Interviewer: The target is the bacterial Fe(2+)-trafficking protein: MEKTPQSVPQLCPRCSTRPAGLSRPPFRGALGEEIQRRVCPPCWDEWKRAEVMVINELKLNFMEPTSQEILTAHMREFLGFDQPAAPGVR

The starting nanobody, numbered sequentially along its chain, is: EVQLVESGGGLVQAGGFLRLSCELRGSTDDSYIMAWFRQAPGKEREFVAGMTVGGNSAEFVKGRFTISRDNAKSTVYLQMSSLKPEDTAIYFCARVSFLEIFNLDEEEGYWGRGTQVTVSS

Backbone model:
């Protein structure tokens, strides 16, 4: 007899109202898979529009690994990925 | 409808130069990176150069390839100089986000048909 654990449905951490989930990862790798599982499509679209402004404002060299880290950190903050599970203002 | 229209490829001798063009049609959105990728036979597509609307750019083939743009025409150019046989590939224009450049999923995003560049020795 085999049990299959089911995850609890989760809401997108940015909007807190829509179900999380994209139909496909936006890019390969663990981060793309995390985004696919955790973000709703409208919030992902909002980040994609904001991304270019962050690059231009910070003058990132998008070929450098440090720039990837900086942009990823901004993305995670924007999407609310690293917020505790408690209700809050953030 | 978003379309990317590439031109400028061809056959050239080593040491020569070409200028590729990519026109973005059907988009009013300025929040994107336009980029060139290339794909040699049997290899994955690799990033060559990219540029944001704000002019932030990067080139992988340092010193030989330069990306530029004309926003009035929604066009980016790849100026290729000192061409080598190893530059032979199909060159694709794409509209991408920053993180897609390093973790490309060719099934996502907007791609042109590609233009062949062949460099003979």
């Amino acid at each position: 007899m085999e049990k299959t654990p089911q995850s609890v449905p989760q809401l997108c951490p940015r909007c807190s109202t829509r179900p999380a989930g994209l139909s496909r990862p936006p890019f390969r790798g663990a981060l793309g898979e995390e985004i696919q599982r955790r973000v709703c499509p409208p919030c992902w679209d909002e980040w994609k529009r904001a991304e270019v402004m962050v690059i231009n404002e910070l003058k990132l060299n998008f070929m450098e690994p440090t720039s990837q880290e900086i942009l990823t950190a901004h993305m995670r903050e924007f999407l609310g990925f690293d917020q505790p599970a408690a209700p809050g203002v953030r | 409808e978003v379309q990317l229209v590439e031109s400028g490829g061809g056959l050239v001798q080593a040491g020569g130069f070409l200028r590729l063009s990519c026109e973005l049609r059907g988009s009013t959105d300025d929040s994107y990176i336009m980029a060139w990728f290339r794909q040699a036979p049997g290899k994955e597509r690799e990033f060559v150069a990219g540029m944001t609307v704000g002019g932030n750019s990067a080139e992988f083939v340092k010193g030989r390839f330069t990306i530029s743009r004309d926003n009035a025409k929604s066009t980016v150019y790849l100026q290729m100089s000192s061409l080598k046989p190893e530059d032979t590939a199909i060159y694709f224009c794409a509209r991408v986000s920053f993180l897609e450049i390093f973790n490309l999923d060719e099934e996502e995003g907007y791609w042109g048909r590609g233009t062949q560049v062949t460099v003979s020795s």

Designer: Every structure and binding outcome here is a computer prediction, not a measurement.

Interviewer: What is the verdict on F98A+L99P+N103L, in the binder's CDR3? The start has no reliable pose to supply contacts.

Designer: Detrimental, by prediction. The mutant has no dependable pose either, so contacts cannot explain it.

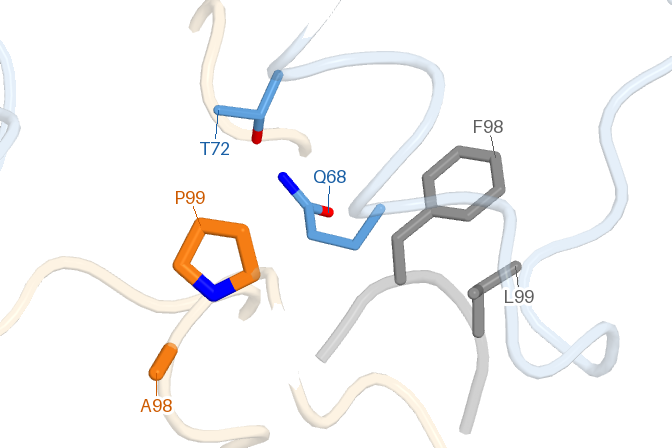
F98A+L99P near target Gln68 and Thr72, with the old binder laid onto the new pose, old side chains gray, new ones orange and target residues blue. Only one of the repeated predictions is pictured each time, with dashes for its possible hydrogen bonds; some don't hold up in repeat predictions, and the text doesn't count them.

Interviewer: True or false: A58E+F98P+E107R, spanning CDR2 and CDR3, weakens the starting binder.

Designer: False; predicted binding hardly shifts, and the pose remains uncertain. The start stays as the parent sequence.

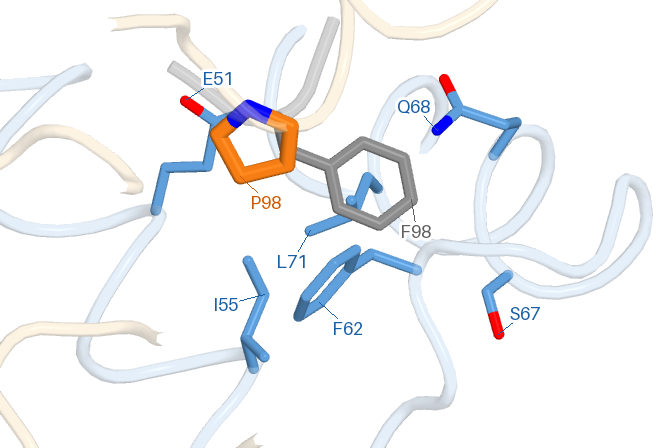
F98P with target Glu51, Ile55, Phe62 and Gln68.

Interviewer: Does S31G+S97A+E107A, in CDR1 and CDR3, outperform the parent sequence?

Designer: Yes, it is predicted to, and it becomes the new parent. A credible pose appears, with binder Gly31 grazing target Lys48, Glu51 and Val52, while neither alanine makes steady contact. Smaller side chains may let the loops settle, but no single replacement can take credit.

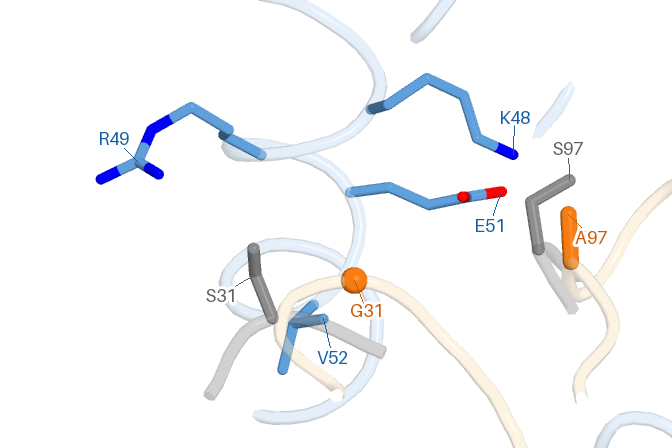
S31G+S97A with target Lys48, Glu51 and Val52.

Interviewer: Is it correct that G31Y, replacing that lightly touching glycine, improves on the parent sequence?

Designer: Incorrect; predicted binding is weaker, and the pose becomes uncertain. Perhaps this parent cannot accommodate a ring beside the target helix.

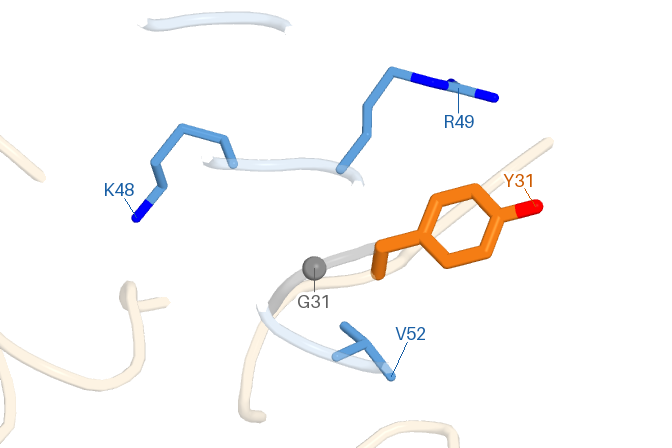
G31Y laid onto the earlier pose, near target Lys48, Arg49 and Val52.

Interviewer: Would you keep or drop G31S+E100S+F102G? Besides Gly31's light contacts, binder Glu100 rests on target Phe27, and binder Phe102 on target Met63 and Gln68.

Designer: Drop it; predicted binding suffers badly, with no reliable pose. Shortening the CDR3 side chains plausibly removes useful packing, though the serine at 31 may contribute.

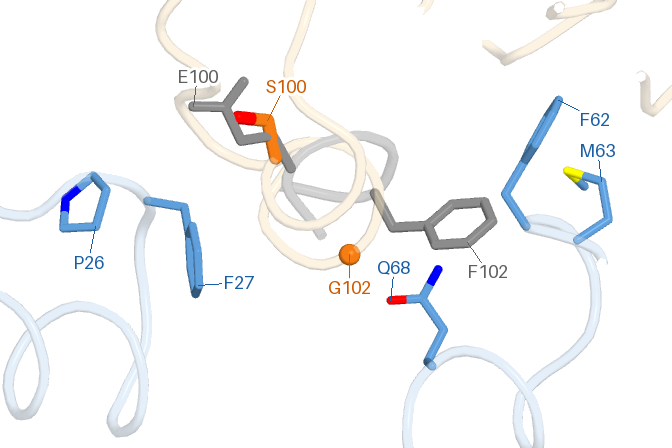
E100S+F102G laid onto the earlier pose, near target Phe27, Met63 and Gln68.

Interviewer: Does N56I+A58I+F102R undermine the parent sequence? In CDR2, Asn56 hydrogen-bonds to the backbone of target Leu60 and Ala58 meets target Phe62. Binder Phe102 still lies against target Met63 and Gln68.

Designer: No, it builds on it in the prediction, and all three carry forward. Ile56 lies against target Ile55, Asn56 and Lys59, and Ile58 against target Asn61, Phe62 and Met63. Arg102 retains the phenylalanine's partners, adds target Pro65 and hydrogen-bonds to the backbone of target Met63, a residue that binder Ile101 now also touches. Broader nonpolar packing and the new bond probably help, in unknown shares.

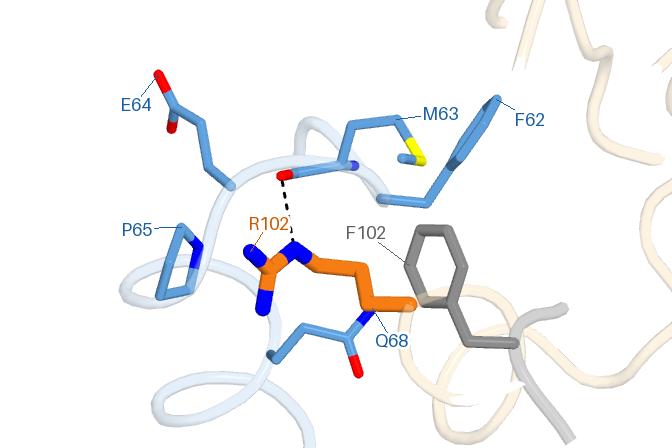
F102R with target Met63, Pro65 and Gln68.

Interviewer: What is the verdict on G31Y in this parent, where Gly31 has no steady target contact?

Designer: Beneficial, by prediction, so it joins the parent sequence. Tyr31 leans on target Lys48 and Glu51, and binder Asp29 gains a salt bridge to that lysine. The same replacement hurts in the earlier parent, so the intervening changes may position the binder to let the ring lie along those long side chains.

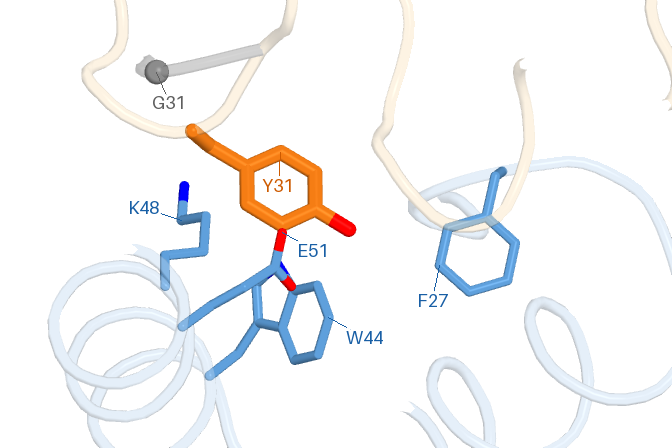
G31Y with target Phe27, Trp44, Lys48 and Glu51.

Interviewer: True or false: D29Y+D30E+I101L weakens binding. Binder Asp29 makes that salt bridge, Asp30 brushes target Val52, and Ile101 contacts target Phe62 and Met63.

Designer: True; predicted binding is far weaker. Leu101 keeps the same partners, but Tyr29 and Glu30 have no steady ones. Binder Tyr31 trades target Glu51 for Arg49, binder Phe98 loses target Asn61, and binder Leu99 loses target Gln68. The missing charge pair is one likely cause.

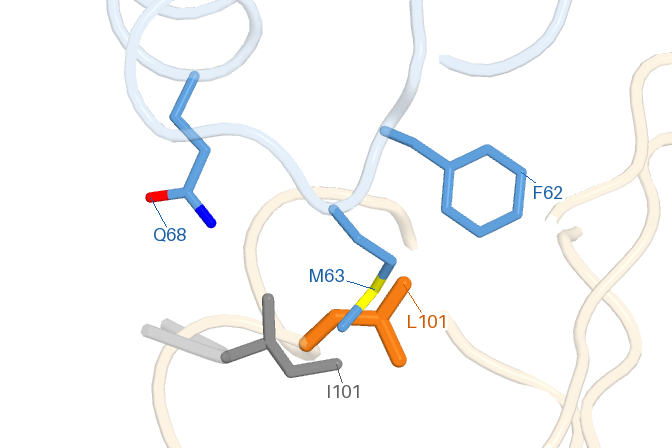
I101L with target Phe62, Met63 and Gln68.

Interviewer: Consider Y31F+G54R+F98Y. Binder Tyr31 meets target Lys48 and Glu51, and Gly54 skims target Val52 and Asn56. Binder Phe98 nestles among target Ile55, Leu60, Asn61, Phe62, Ser67, Gln68 and Leu71, with a backbone hydrogen bond to that glutamine. Does the mutant outperform the parent sequence?

Designer: No, it is predicted to underperform greatly, and has no trustworthy pose. A hydroxyl in that largely nonpolar pocket could be costly, as could arginine's bulk at 54, but the effects are not separated.

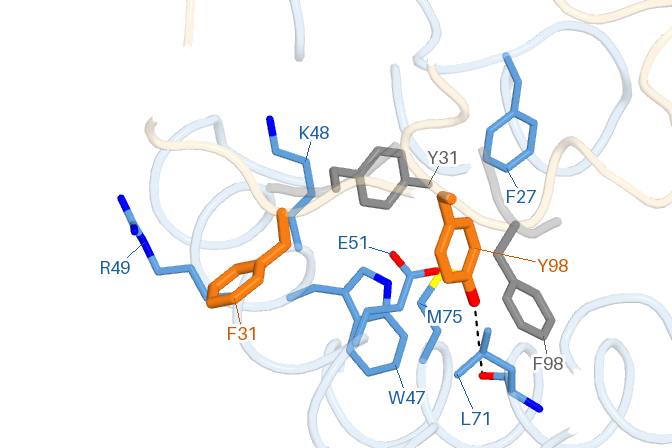
Y31F+F98Y with target Phe27, Lys48, Glu51 and Leu71.

Interviewer: Is it correct that G54A+I58L+F98L beats the parent sequence? It alters the same glycine and pocket residue, plus binder Ile58, which now contacts target Asn61 and Phe62.

Designer: Incorrect; modelled binding is much worse, and the pose shifts. Leu98 reaches only target Glu51 and Phe62, Leu58 moves to target Ile55, and Ala54 holds nothing steadily. Binder Tyr31 and Tyr32 gain target Phe27, but binder Ile33 and Thr52 leave target Phe62, and the Asp29 bridge breaks. Leucine may fill the pocket too poorly to hold the original arrangement.

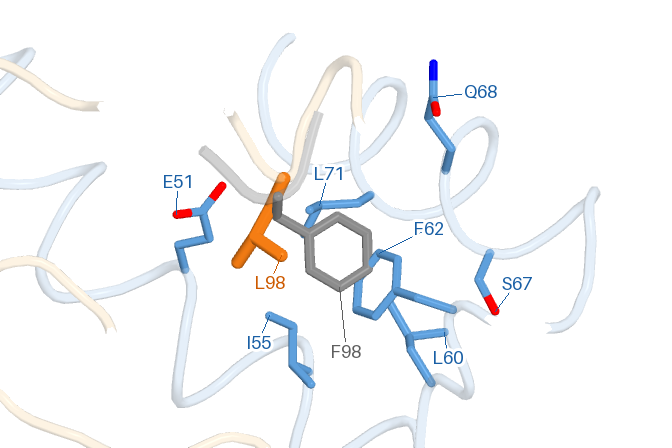
F98L with target Glu51, Ile55, Phe62 and Leu71.

Interviewer: Would you keep or drop Y31G+I56N+E100S? Tyr31 rests on target Lys48 and Glu51, Ile56 on target Ile55 and Lys59, and Glu100 on target Phe27.

Designer: Drop it; expected binding falls sharply. Gly31 only grazes the helix, while Ser100 still meets target Phe27. Binder Asn56 touches target Ile55 and regains its bond to the backbone of target Leu60. That bond apparently cannot make up for the packing lost across the mutant.

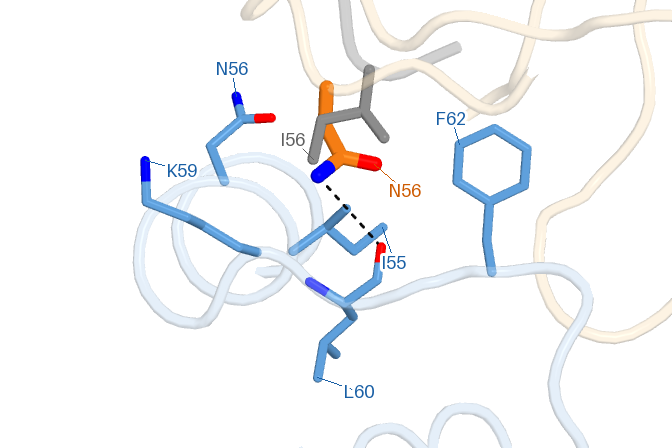
I56N with target Ile55, Lys59 and Leu60.

Interviewer: Does G50A+L99W+E100F undermine the parent sequence? Gly50 just reaches target Phe62, Leu99 sits against target Phe27, Gln68 and Leu71, and Glu100 shares that Phe27.

Designer: Yes, severely, according to the prediction. No reliable pose remains, so crowding from three larger side chains is only a guess.

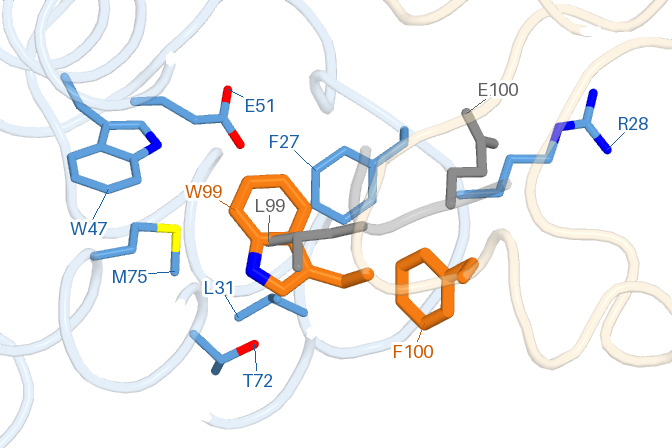
L99W+E100F with target Phe27, Arg28, Leu31 and Met75.

Interviewer: What is the verdict on I56S+I101F+D105S? Ile56 contacts target Ile55 and Lys59, Ile101 contacts target Phe62 and Met63, and Asp105 brushes target Arg28.

Designer: Strongly detrimental, as modelled. Phe101 keeps the same partners, Ser105 has no lasting contact, and Ser56 merely skims target Asn56. Lost packing at binder position 56 is a plausible cause, though the ring at 101 may also fit poorly.

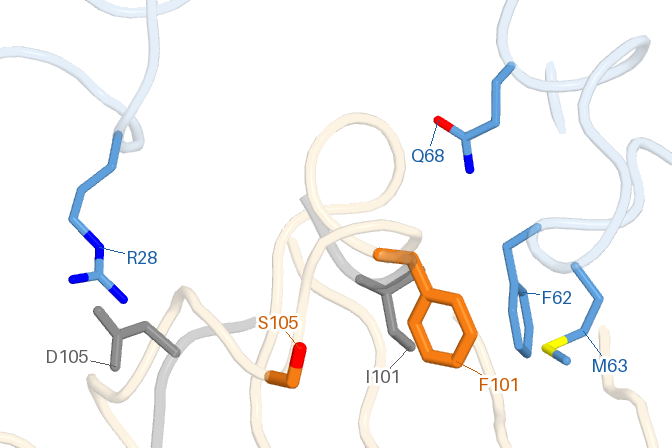
I101F+D105S with target Arg28, Phe62 and Met63.

Interviewer: True or false: R102I weakens binding. Binder Arg102 bonds to the backbone of target Met63 and lies along that residue, Pro65 and Gln68.

Designer: True; predicted binding drops steeply. Ile102 touches only target Gln68, and the pose shifts. Binder Asp29 loses its bridge, Thr52 loses target Phe62, and Ile56 loses target Ile55. Isoleucine's side chain is shorter and cannot donate a hydrogen bond, suggesting that arginine's reach and bonding steady the wider interface.

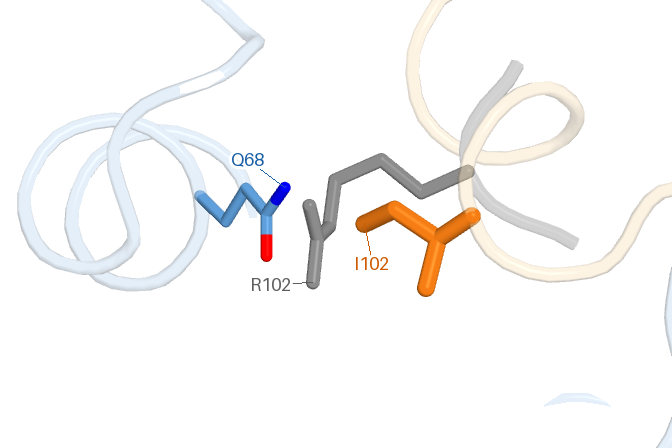
R102I near target Gln68, with the old binder laid onto the new pose.

Interviewer: Does Y31T, replacing the ring against target Lys48 and Glu51, outperform the parent sequence?

Designer: No, it is expected to underperform. Thr31 keeps target Lys48 but loses Glu51, probably because it is too short to span both.

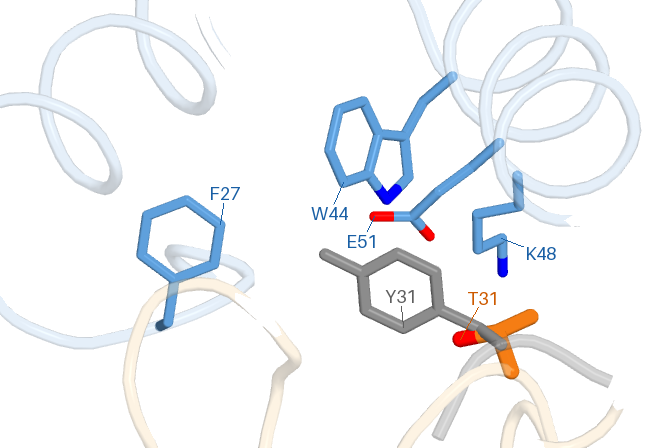
Y31T with target Phe27, Trp44, Lys48 and Glu51.

Interviewer: Binder Thr52, in CDR2, rests against target Phe62. Is it correct that T52Y improves on the parent sequence?

Designer: Incorrect; computed binding is far poorer. Tyr52 hydrogen-bonds to target Glu51 and touches target Val52 and Ile55. However, binder Asp29 loses its bridge, Tyr31 loses target Glu51, and Ile56 loses target Ile55. The large ring seems to win contacts by displacing other binder residues.

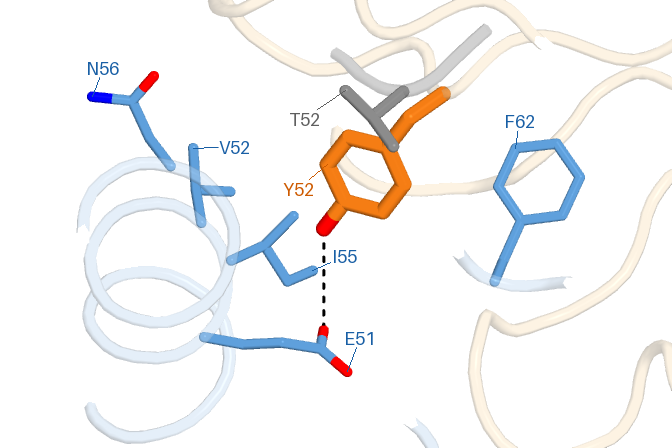
T52Y with target Glu51, Val52, Ile55 and Phe62.

Interviewer: Would you keep or drop I56S+I58F+Y110W? Ile56 meets target Ile55 and Lys59, Ile58 meets target Asn61 and Phe62, and Tyr110, in CDR3, grazes target Arg28.

Designer: Drop it; predicted binding suffers. Phe58 keeps the same partners, Trp110 only brushes target Phe27 and Arg28, and Ser56 has no steady contact. Every mutant that gives up Ile56 fares worse, suggesting its packing matters, although none changes it alone.

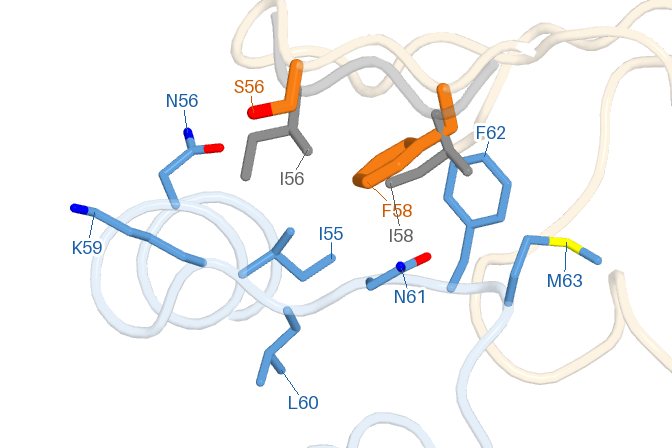
I56S+I58F with target Ile55, Lys59, Asn61 and Phe62.

Interviewer: Which design comes out best overall?

Designer: The one carrying S31Y+N56I+A58I+S97A+F102R+E107A, which has a confidently modelled interface and is predicted to bind far better than the start: EVQLVESGGGLVQAGGFLRLSCELRGSTDDYYIMAWFRQAPGKEREFVAGMTVGGISIEFVKGRFTISRDNAKSTVYLQMSSLKPEDTAIYFCARVAFLEIRNLDEAEGYWGRGTQVTVSS

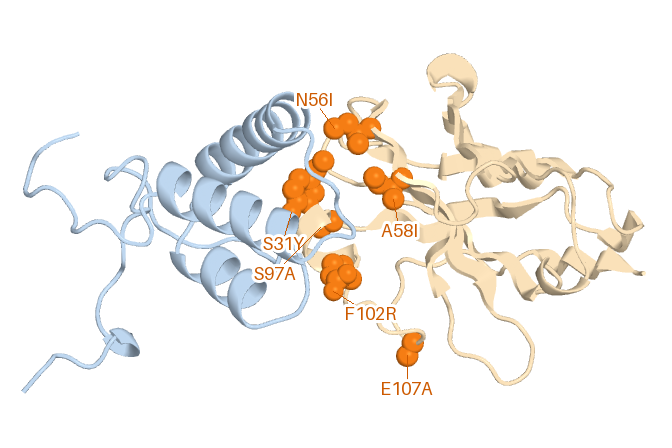
The final complex, with the target pale blue, the binder pale orange and side chains that differ from the start as orange spheres.

Interviewer: What does this target want from a binder?

Designer: The predictions favor snug, mostly nonpolar packing around target Phe62 and Met63, supplied by binder Ile33, Thr52, Ile58 and Ile101 and framework Phe47 and Phe60. Binder Phe98 fills the neighboring pocket, Leu99 spans target Phe27 and Leu71, and Ile56 covers target Ile55 and Lys59.

Around that core, they favor a long hydrogen-bond donor at binder position 102 and, once the other contacts are in place, tyrosine at 31. Single replacements support both. Acidic binder residues complete the interface, with Asp29 pairing with target Lys48 and Glu108 with target Arg28.

They disfavor a large ring at binder position 52 and the shorter side chains tried at 31 and 102. Replacing Phe98, enlarging 99 and 100, or putting a small polar residue at 56 also looks risky, although that evidence comes only from combined replacements.